# Changing an antibody Fv against a Natrialbaceae protein

The target is a halobacterial output domain-containing protein from Natrialbaceae.

Target sequence: MSKTARERLTPIDGAEDRPVYVDDREETYHTWYDTAAYEPVSTALVVAVASIRGVDVEDLERVSRYVDPDALNALVRHWDERDEREGRGRRTISFPFGGCAVTVYADGEIVIDPT

Starting Fv, numbered sequentially along each chain: VH: QVQLVQSGAEVKKPGASVKVSCKAFGYNFTGYSIHWVRQAPGQGLEWVGWIFPISGHTRYAQKFQGRVTMTRDTSISTAYMELSRLRSDDTAVYYCARGNVRRHGALDSWGQGTMVTVSS VL: DIQMTQSPSSVSASVGDRVTIACQASQYIRDYLNWYQQRPGKAPQLLIYAATSLQSGVPSRFSGSGSGTDFTLTINSLQPEDFATYYCQQSDSKPLTFGGGTKLEIK

Here is the predicted structure of the unmutated complex.
């Protein structure tokens, strides 16, 4: 994330244990995962989407309808374990979830685009 | 086709409040922002504020901060703007418009406008 | 806030003429400049977004140019339906701000 993009980000309400930010210009939402935090990336994105929509997690459709959560978590760990020497490129995975387009980046960013 | 239909004209006394509605048709309501823009008689366009319907996140122009509230009801694809403590210089046509980030944030569809007249 | 200065404030022209309208931003706004047409008694309609891109359904006689701070709307071969007020508007940052408008009148 560039310094200019970070300057536009403001926290959203209701993201108590997982900070979620909105970019007012791009109308996208942003959160970050950290494999050292012991929380799977699949859980991080589900909690973030629930916060954005103002609903409980159980009110969302299952993420498994769009991506295998175990496979997603394994892929992200694989990126983290092997990523240090291969240019940081734009390795990503994208899928629809919760009425949004969700993109997980190898650098730790999750971008949630409701447009 | 995309359409925004607004509530009808309002006549108010100074100090009152007005709530204008904007019902969206023909597109995914939660995927686009709604902006409110006003135009006093014979004057130009003035941005009042913005709401993003999926989250309810808002931003208001500084001059309206504390007097305007923008809300939405996603179950009926409707946005609202409420302006309180009305004054005669709030007399204007109030438009809702759809913001489109894929068109650089342009306002690509506009409601028909709601005339709000504030007089004693 | 970004100030948008639009000139001229009015212009008188005949059907078939070419008209240019200028818009200047008080700071760099990239190509986040949009143009709207407003006919009397009607809501504004988007003509051009991203400085140069025509909105769907807009005739090719309309064109936009510029980037950064200086922008131009050009109308080639004016038609009777083009007599209206035109507004530029920046969408680079909130609050969104509009130019003061240019009223295009029949000569």
């Amino acid at each position: 994330m560039s310094k200019t993009a970070r300057e536009r980000l403001t926290p959203i309400d209701g993201a108590e244990d997982r900070p979620v930010y909105v970019d007012d210009r791009e109308e996208t939402y942003h959160t970050w995962y950290d494999t050292a935090a012991y929380e799977p990336v699949s859980t991080a994105l589900v909690v973030a989407v629930a916060s954005i929509r103002g609903v409980d997690v159980e009110d969302l459709e299952r993420v498994s309808r769009y991506v295998d959560p175990d496979a997603l978590n394994a892929l992200v760990r694989h990126w983290d374990e092997r990523d240090e020497r291969e240019g940081r490129g734009r390795r990503t995975i994208s899928f629809p979830f919760g009425g949004c387009a969700v993109t997980v980046y190898a650098d730790g960013e999750i971008v949630i685009d409701p447009t | 086709q995309v359409q925004l239909v607004q509530s009808g004209a309002e006549v108010k006394k100074p100090g009152a409040s007005v709530k204008v509605s904007c019902k969206a048709f023909g597109y995914n309501f939660t995927g686009y922002s709604i902006h409110w823009v006003r135009q006093a008689p014979g004057q130009g366009l003035e941005w009042v504020g913005w709401i993003f319907p999926i989250s309810g996140h808002t931003r208001y122009a500084q001059k309206f901060q504390g007097r305007v509230t923008m809300t939405r009801d996603t179950s009926i694809s409707t946005a609202y703007m409420e302006l309180s403590r009305l004054r005669s210089d709030d007399t204007a046509v109030y438009y809702c418009a759809r913001g489109n980030v894929r068109r650089h944030g342009a306002l690509d569809s506009w409601g028909q406008g709601t005339m709000v007249t504030v007089s004693s | 806030d970004i100030q948008m200065t639009q000139s001229p404030s009015s212009v008188s022209a005949s059907v078939g003429d070419r008209v240019t309208i200028a818009c200047q931003a008080s700071q760099y706004i990239r190509d986040y400049l949009n143009w709207y047409q407003q006919r009397p008694g009607k809501a504004p309609q988007l003509l051009i977004y991203a400085a140069t891109s025509l909105q769907s359904g807009v005739p090719s006689r309309f064109s936009g140019s510029g980037s950064g701070t200086d922008f131009t709307l050009t109308i080639n071969s004016l038609q009777p339906e083009d007599f209206a007020t035109y507004y530029c508007q920046q969408s680079d940052s909130k609050p969104l701000t509009f130019g003061g408008g240019t009223k295009l009148e029949i000569k």

All structures and binding outcomes here are computed predictions, not measurements.

## Candidate 1: heavy-chain G31M

Would the G31M variant outcompete the starting design, our first reference?

Result: No, it is predicted to lose by a wide margin. Heavy-chain Gly31 only grazes Pro114 and Thr115 at the target's C-terminus. With methionine there, no reliable binding arrangement emerges, which those faint contacts do not explain.

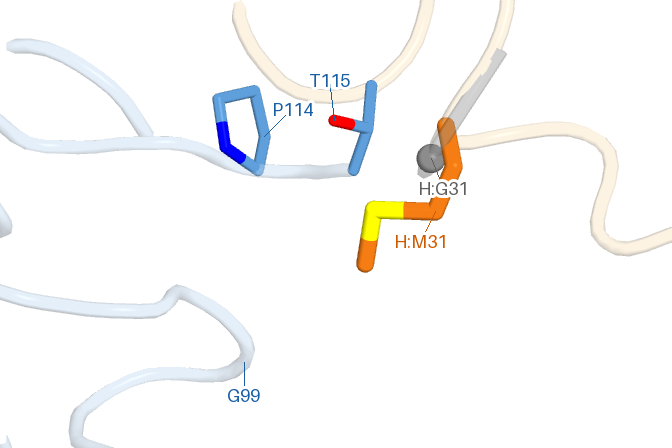
Heavy-chain G31M, with the old residue in gray, the new one in orange, and target Gly99, Pro114 and Thr115 in blue. In every panel, a dashed line is a polar contact in that particular model; some don't hold up in repeat predictions, and the text doesn't count them.

## Candidate 2: heavy-chain R59S

Is it fair to say that R59S outperforms the reference?

Result: No, it is predicted to underperform badly. Heavy-chain Arg59 forms a salt bridge with target loop residue Asp24, whereas the variant cannot be placed confidently. Short, neutral serine probably cannot replace that charge pairing.

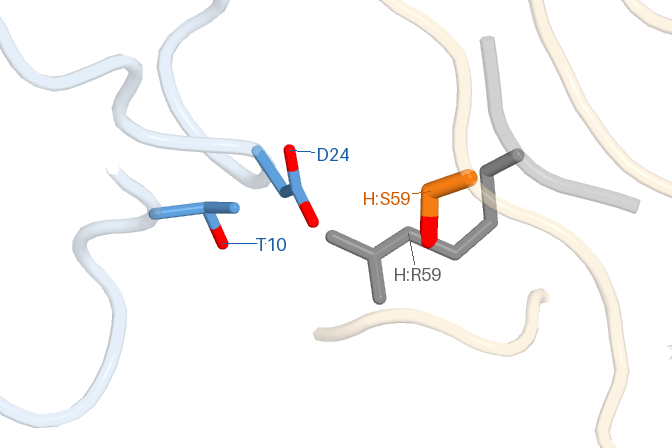
Heavy-chain R59S with target Thr10 and Asp24.

## Candidate 3: heavy-chain G31D and R102K

After G31D and R102K, does the binder attach better than before?

Result: No, it is expected to attach far less well. In the reference, heavy-chain Arg102 lies against target Thr115 and hydrogen-bonds to it, with heavy-chain Gly31 nearby. The variant yields no dependable complex, and this pairing cannot show which change is responsible.

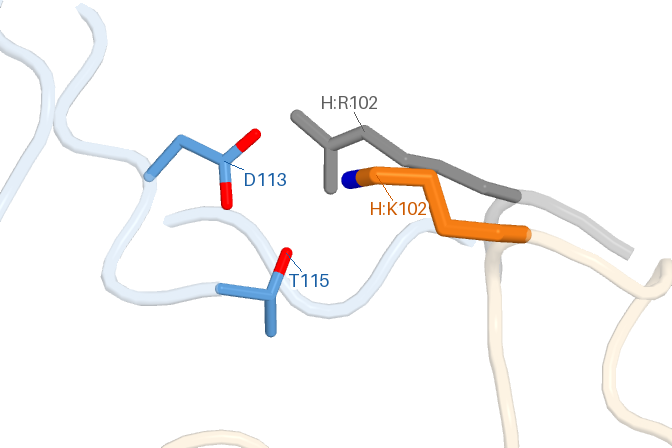
Heavy-chain R102K with target Asp113 and Thr115.

## Candidate 4: heavy-chain H57Y and R102K

Do H57Y and R102K improve binding?

Result: Yes, predicted binding improves, and both changes enter the reference. Heavy-chain Tyr57 gives up histidine's hydrogen bond to target Asp24, but its larger ring reaches Thr10 as well as Val22. Heavy-chain Lys102 trades arginine's packing on target Thr115 for an added hydrogen bond to its backbone.

Neither change earns sole credit. Since lysine is tolerated here, G31D becomes the likelier culprit in candidate 3.

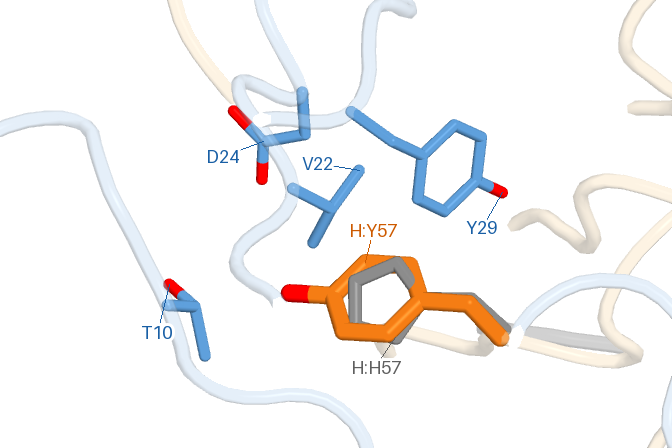
Heavy-chain H57Y with target Thr10, Val22, Asp24 and Tyr29.

## Candidate 5: heavy-chain G99K

Would the G99K variant outcompete the reference?

Result: No, it is predicted to lose heavily. Heavy-chain Gly99 has no lasting target contact, and the variant's placement is uncertain, so contacts offer no explanation. A long side chain might disturb the base of CDR-H3.

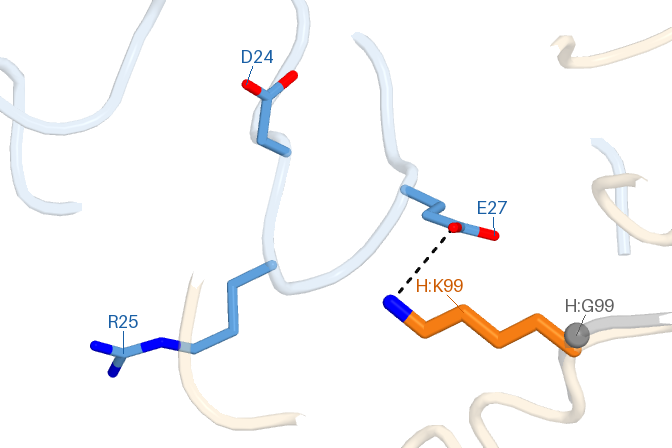
Heavy-chain G99K with target Asp24, Arg25 and Glu27.

## Candidate 6: heavy-chain G31R and R59K, light-chain R30I

Is it true that G31R, R59K and R30I together outperform the reference?

Result: Yes, they are predicted to, and all three carry forward. Light-chain Arg30 sits near target Arg25, placing two positive charges together. Isoleucine removes that pairing and rests against target Ser2. Heavy-chain Lys59 keeps the salt bridge to target Asp24, while heavy-chain Arg31, like glycine, only brushes the C-terminus.

Light-chain Tyr32 gains contacts with target Arg25 and Glu26. Light-chain Asp92 gains a hydrogen bond to target Ser2 but loses a backbone one to Arg25, and heavy-chain Ile54 leaves target Ile52. Relieved repulsion is a plausible cause of the gain, though no change is isolated.

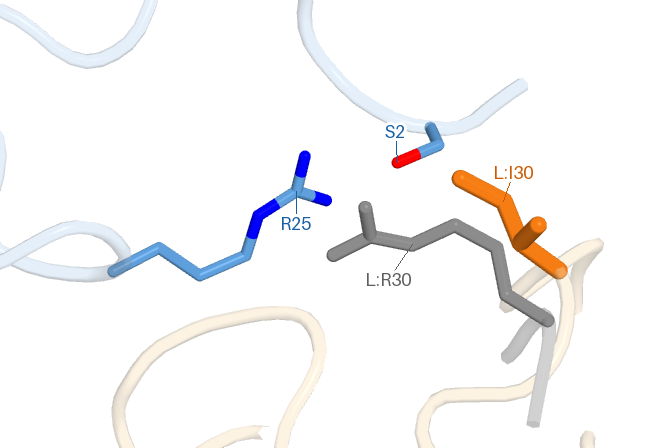
Light-chain R30I with target Ser2 and Arg25.

## Candidate 7: heavy-chain R31Y

After R31Y, does the binder attach better?

Result: No, it is expected to attach less well. Tyrosine skims target Pro114 and Thr115 as arginine does, adding only a faint touch on target Gly99. These contacts leave the decline unexplained, and size alone is unconvincing because arginine is also large.

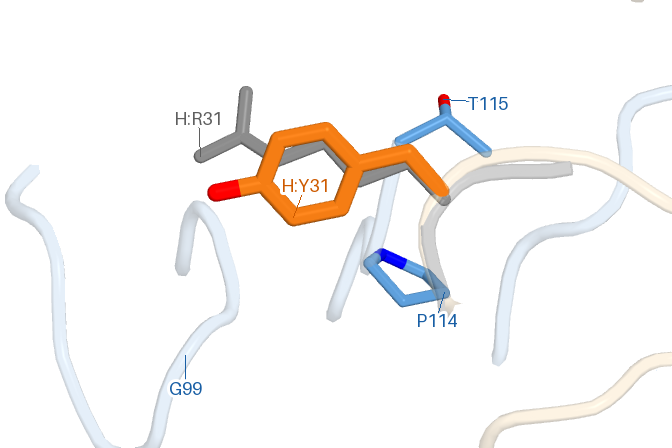
Heavy-chain R31Y with target Gly99, Pro114 and Thr115.

## Candidate 8: heavy-chain K59Y and V101Y

Do K59Y and V101Y improve binding?

Result: No, predicted binding is far worse. The variant has no trustworthy placement. Tyrosine cannot reproduce heavy-chain Lys59's salt bridge to target Asp24, and it may be too bulky where heavy-chain Val101 nestles against target Glu26, Glu27 and Thr115. Either change could be responsible.

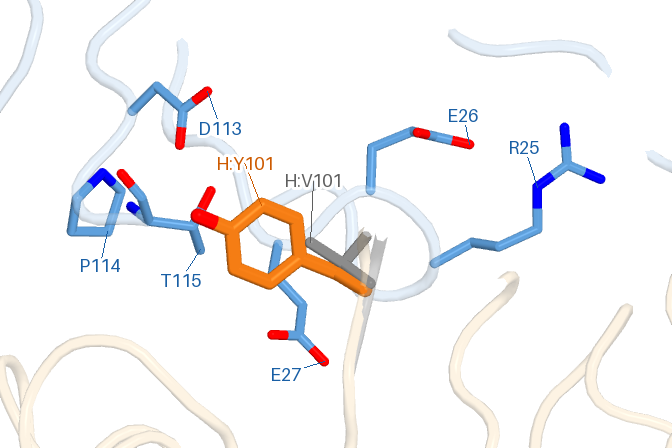
Heavy-chain V101Y, overlaid on the earlier design's pose, with target Arg25 to Glu27 and Asp113 to Thr115.

## Candidate 9: heavy-chain R31G and G99K, light-chain I30E

Would a variant with R31G, G99K and I30E outcompete the reference?

Result: No, it is predicted to lose. Heavy-chain Lys99 adds a salt bridge to target Glu27 and a hydrogen bond to Arg25's backbone. Light-chain Glu30 keeps the packing on target Ser2, hydrogen-bonds to it and pairs with Arg25. Heavy-chain position 31 stays marginal.

However, heavy-chain Trp50 loses its packing on target Asp24, and heavy-chain Phe52 and Val101 lose theirs on target Thr115. The new charge pairs, which must shed water to form, may not repay those losses.

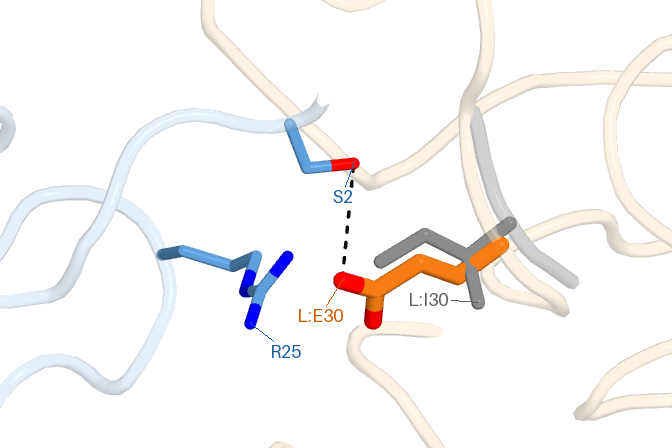
Light-chain I30E with target Ser2 and Arg25.

## Candidate 10: heavy-chain F52L

Is it fair to say that F52L outperforms the reference?

Result: Yes, by a large predicted margin, and it becomes the reference. Heavy-chain Phe52 lies against target Glu27, Tyr29, Pro114 and Thr115, whereas leucine keeps only Glu27. Meanwhile, heavy-chain Ile54 regains target helix residue Ile52, and light-chain Tyr32 adds a hydrogen bond to target Arg25. The smaller hydrophobic side chain may let the surrounding interface settle better.

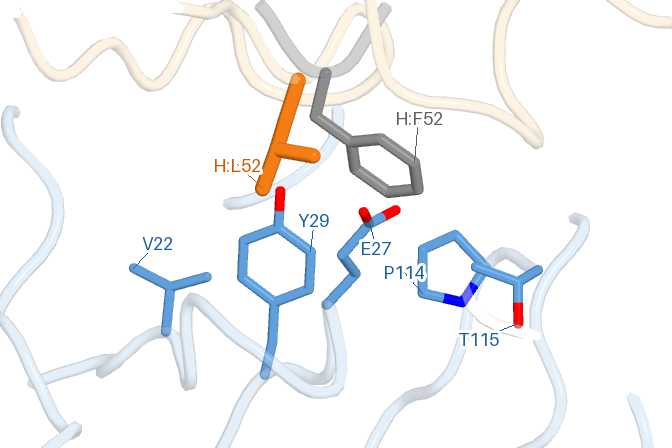
Heavy-chain F52L with target Val22, Glu27, Tyr29, Pro114 and Thr115.

## Candidate 11: heavy-chain L52K

After L52K, does the binder attach better than before?

Result: No, it is expected to attach far less well. Lysine replaces leucine's packing on target strand residue Glu27 with a hydrogen bond to its backbone, forming no salt bridge. Light-chain Tyr32 also loses its hydrogen bond to target Arg25. An unpaired charge is probably costly here.

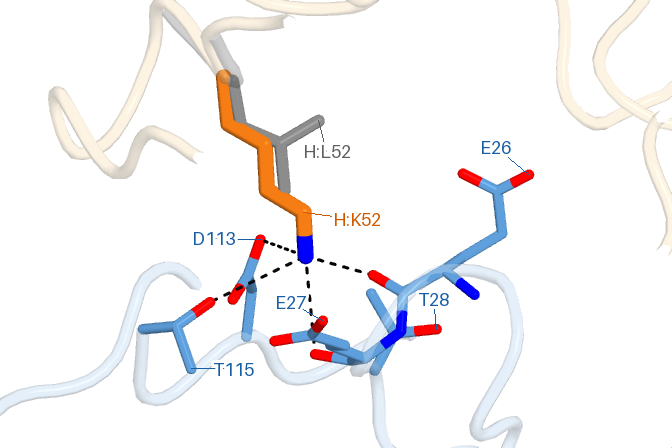
Heavy-chain L52K, with the old binder overlaid on the new pose, beside target Glu26, Glu27, Thr28, Asp113 and Thr115.

## Candidate 12: heavy-chain R31G and Y57H

Do R31G and Y57H improve binding?

Result: No, the predicted effect is roughly neutral, so the reference stands. Heavy-chain His57 exchanges packing on target Thr10 for its original hydrogen bond to Asp24. Heavy-chain Gly31 still grazes the C-terminus, while heavy-chain Val101 loses packing on target Glu27 and Thr115. Unless the two reversions offset each other, neither matters much here.

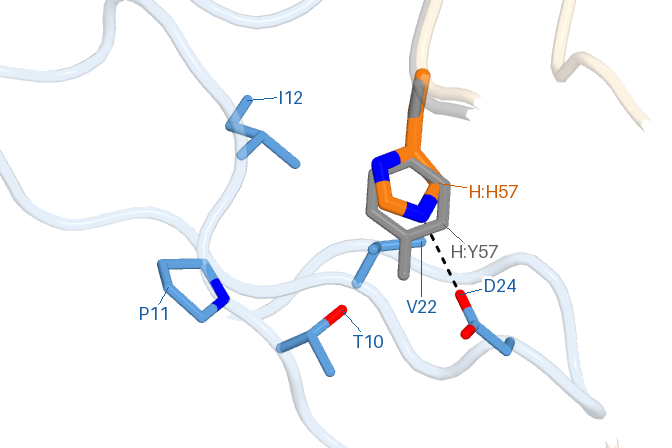
Heavy-chain Y57H with target Thr10, Val22 and Asp24.

## Candidate 13: heavy-chain R31G and S33T, light-chain Y32F

Would a variant with R31G, S33T and Y32F outcompete the reference?

Result: No, it is predicted to lose. Heavy-chain Thr33 touches target Glu27 without serine's hydrogen bond, and heavy-chain Leu52 loses its packing there. Light-chain Phe32 still lies against target Arg25 but, lacking a hydroxyl, drops the hydrogen bonds to Arg25 and Glu26. Heavy-chain position 31 keeps its faint contacts. The missing hydrogen bonds are likely causes, though their shares are unknown.

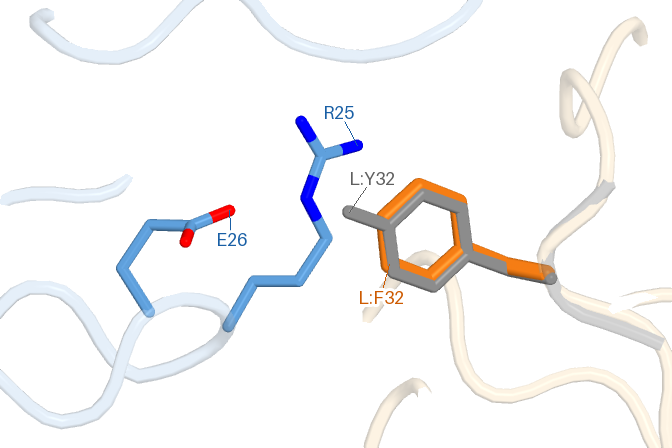
Light-chain Y32F with target Arg25 and Glu26.

## Candidate 14: heavy-chain W50R and K102G

Is it true that W50R with K102G outperforms the reference?

Result: No, it is predicted to underperform. Heavy-chain Arg50 replaces tryptophan's packing on target Asp24 and Glu27 with salt bridges to both and a hydrogen bond to Asp24's backbone. Heavy-chain Lys102 by now only brushes target Thr115, and glycine loses even that. The broad ring may suit this site better than a charge, or glycine may loosen CDR-H3.

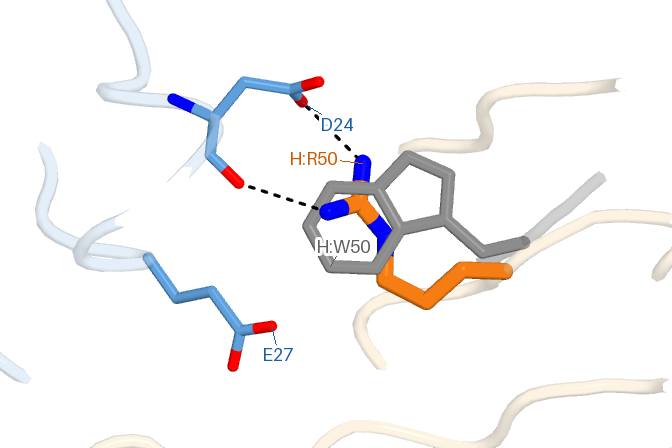
Heavy-chain W50R with target Asp24 and Glu27.

## Candidate 15: light-chain Y28F

After Y28F, does the binder attach better?

Result: No, it is expected to attach about as before, and the reference stays. Light-chain Tyr28 skims target Met1 and Ser2. Phenylalanine rests more fully on Met1, and heavy-chain Arg31 gains packing on target Thr115. Chain ends are often mobile, which may limit the value of these contacts.

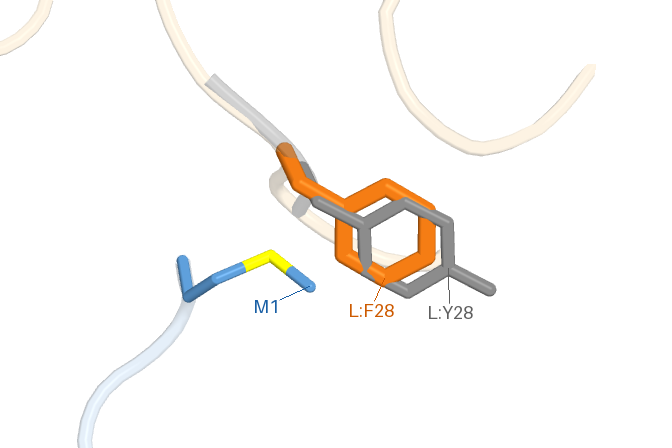
Light-chain Y28F with target Met1.

## The final design

Candidate 10 is the best overall, carrying heavy-chain G31R, F52L, H57Y, R59K and R102K, plus light-chain R30I. Its interface is confidently modelled, and it is predicted to bind far better than the start.

Final sequence: VH: QVQLVQSGAEVKKPGASVKVSCKAFGYNFTRYSIHWVRQAPGQGLEWVGWILPISGYTKYAQKFQGRVTMTRDTSISTAYMELSRLRSDDTAVYYCARGNVKRHGALDSWGQGTMVTVSS VL: DIQMTQSPSSVSASVGDRVTIACQASQYIIDYLNWYQQRPGKAPQLLIYAATSLQSGVPSRFSGSGSGTDFTLTINSLQPEDFATYYCQQSDSKPLTFGGGTKLEIK

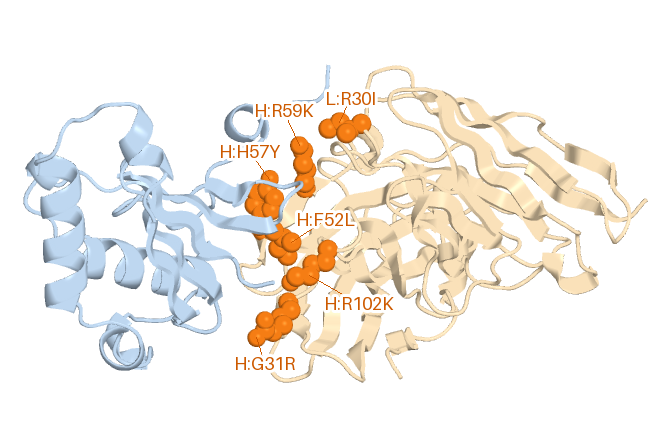
The final complex, with the target in pale blue, the binder in pale orange and side chains that differ from the start as orange spheres.

## What this target wants from a binder

The modelled interface centers on target Asp24 to Glu27. Facing this stretch, the predictions favor a heavy chain with a positive charge at 59 and leucine, rather than phenylalanine or lysine, at 52. Combined changes suggest keeping its small hydrogen-bonding Ser33, broad Trp50 and compact Val101. Heavy-chain Ile54 and Ser55, never varied, cover target Tyr29 and Ile52, while heavy-chain position 57 appears to accept tyrosine or histidine.

Around target Arg25, the favored light chain offers hydrogen-bonding Tyr32, acidic Asp92 and uncharged Ile30, though none is tested alone.

The predictions discourage methionine, tyrosine and probably aspartate at heavy-chain position 31, and lysine at heavy-chain position 99. Overall, they favor preserving close fit and existing hydrogen bonds over adding salt bridges at the expense of packing.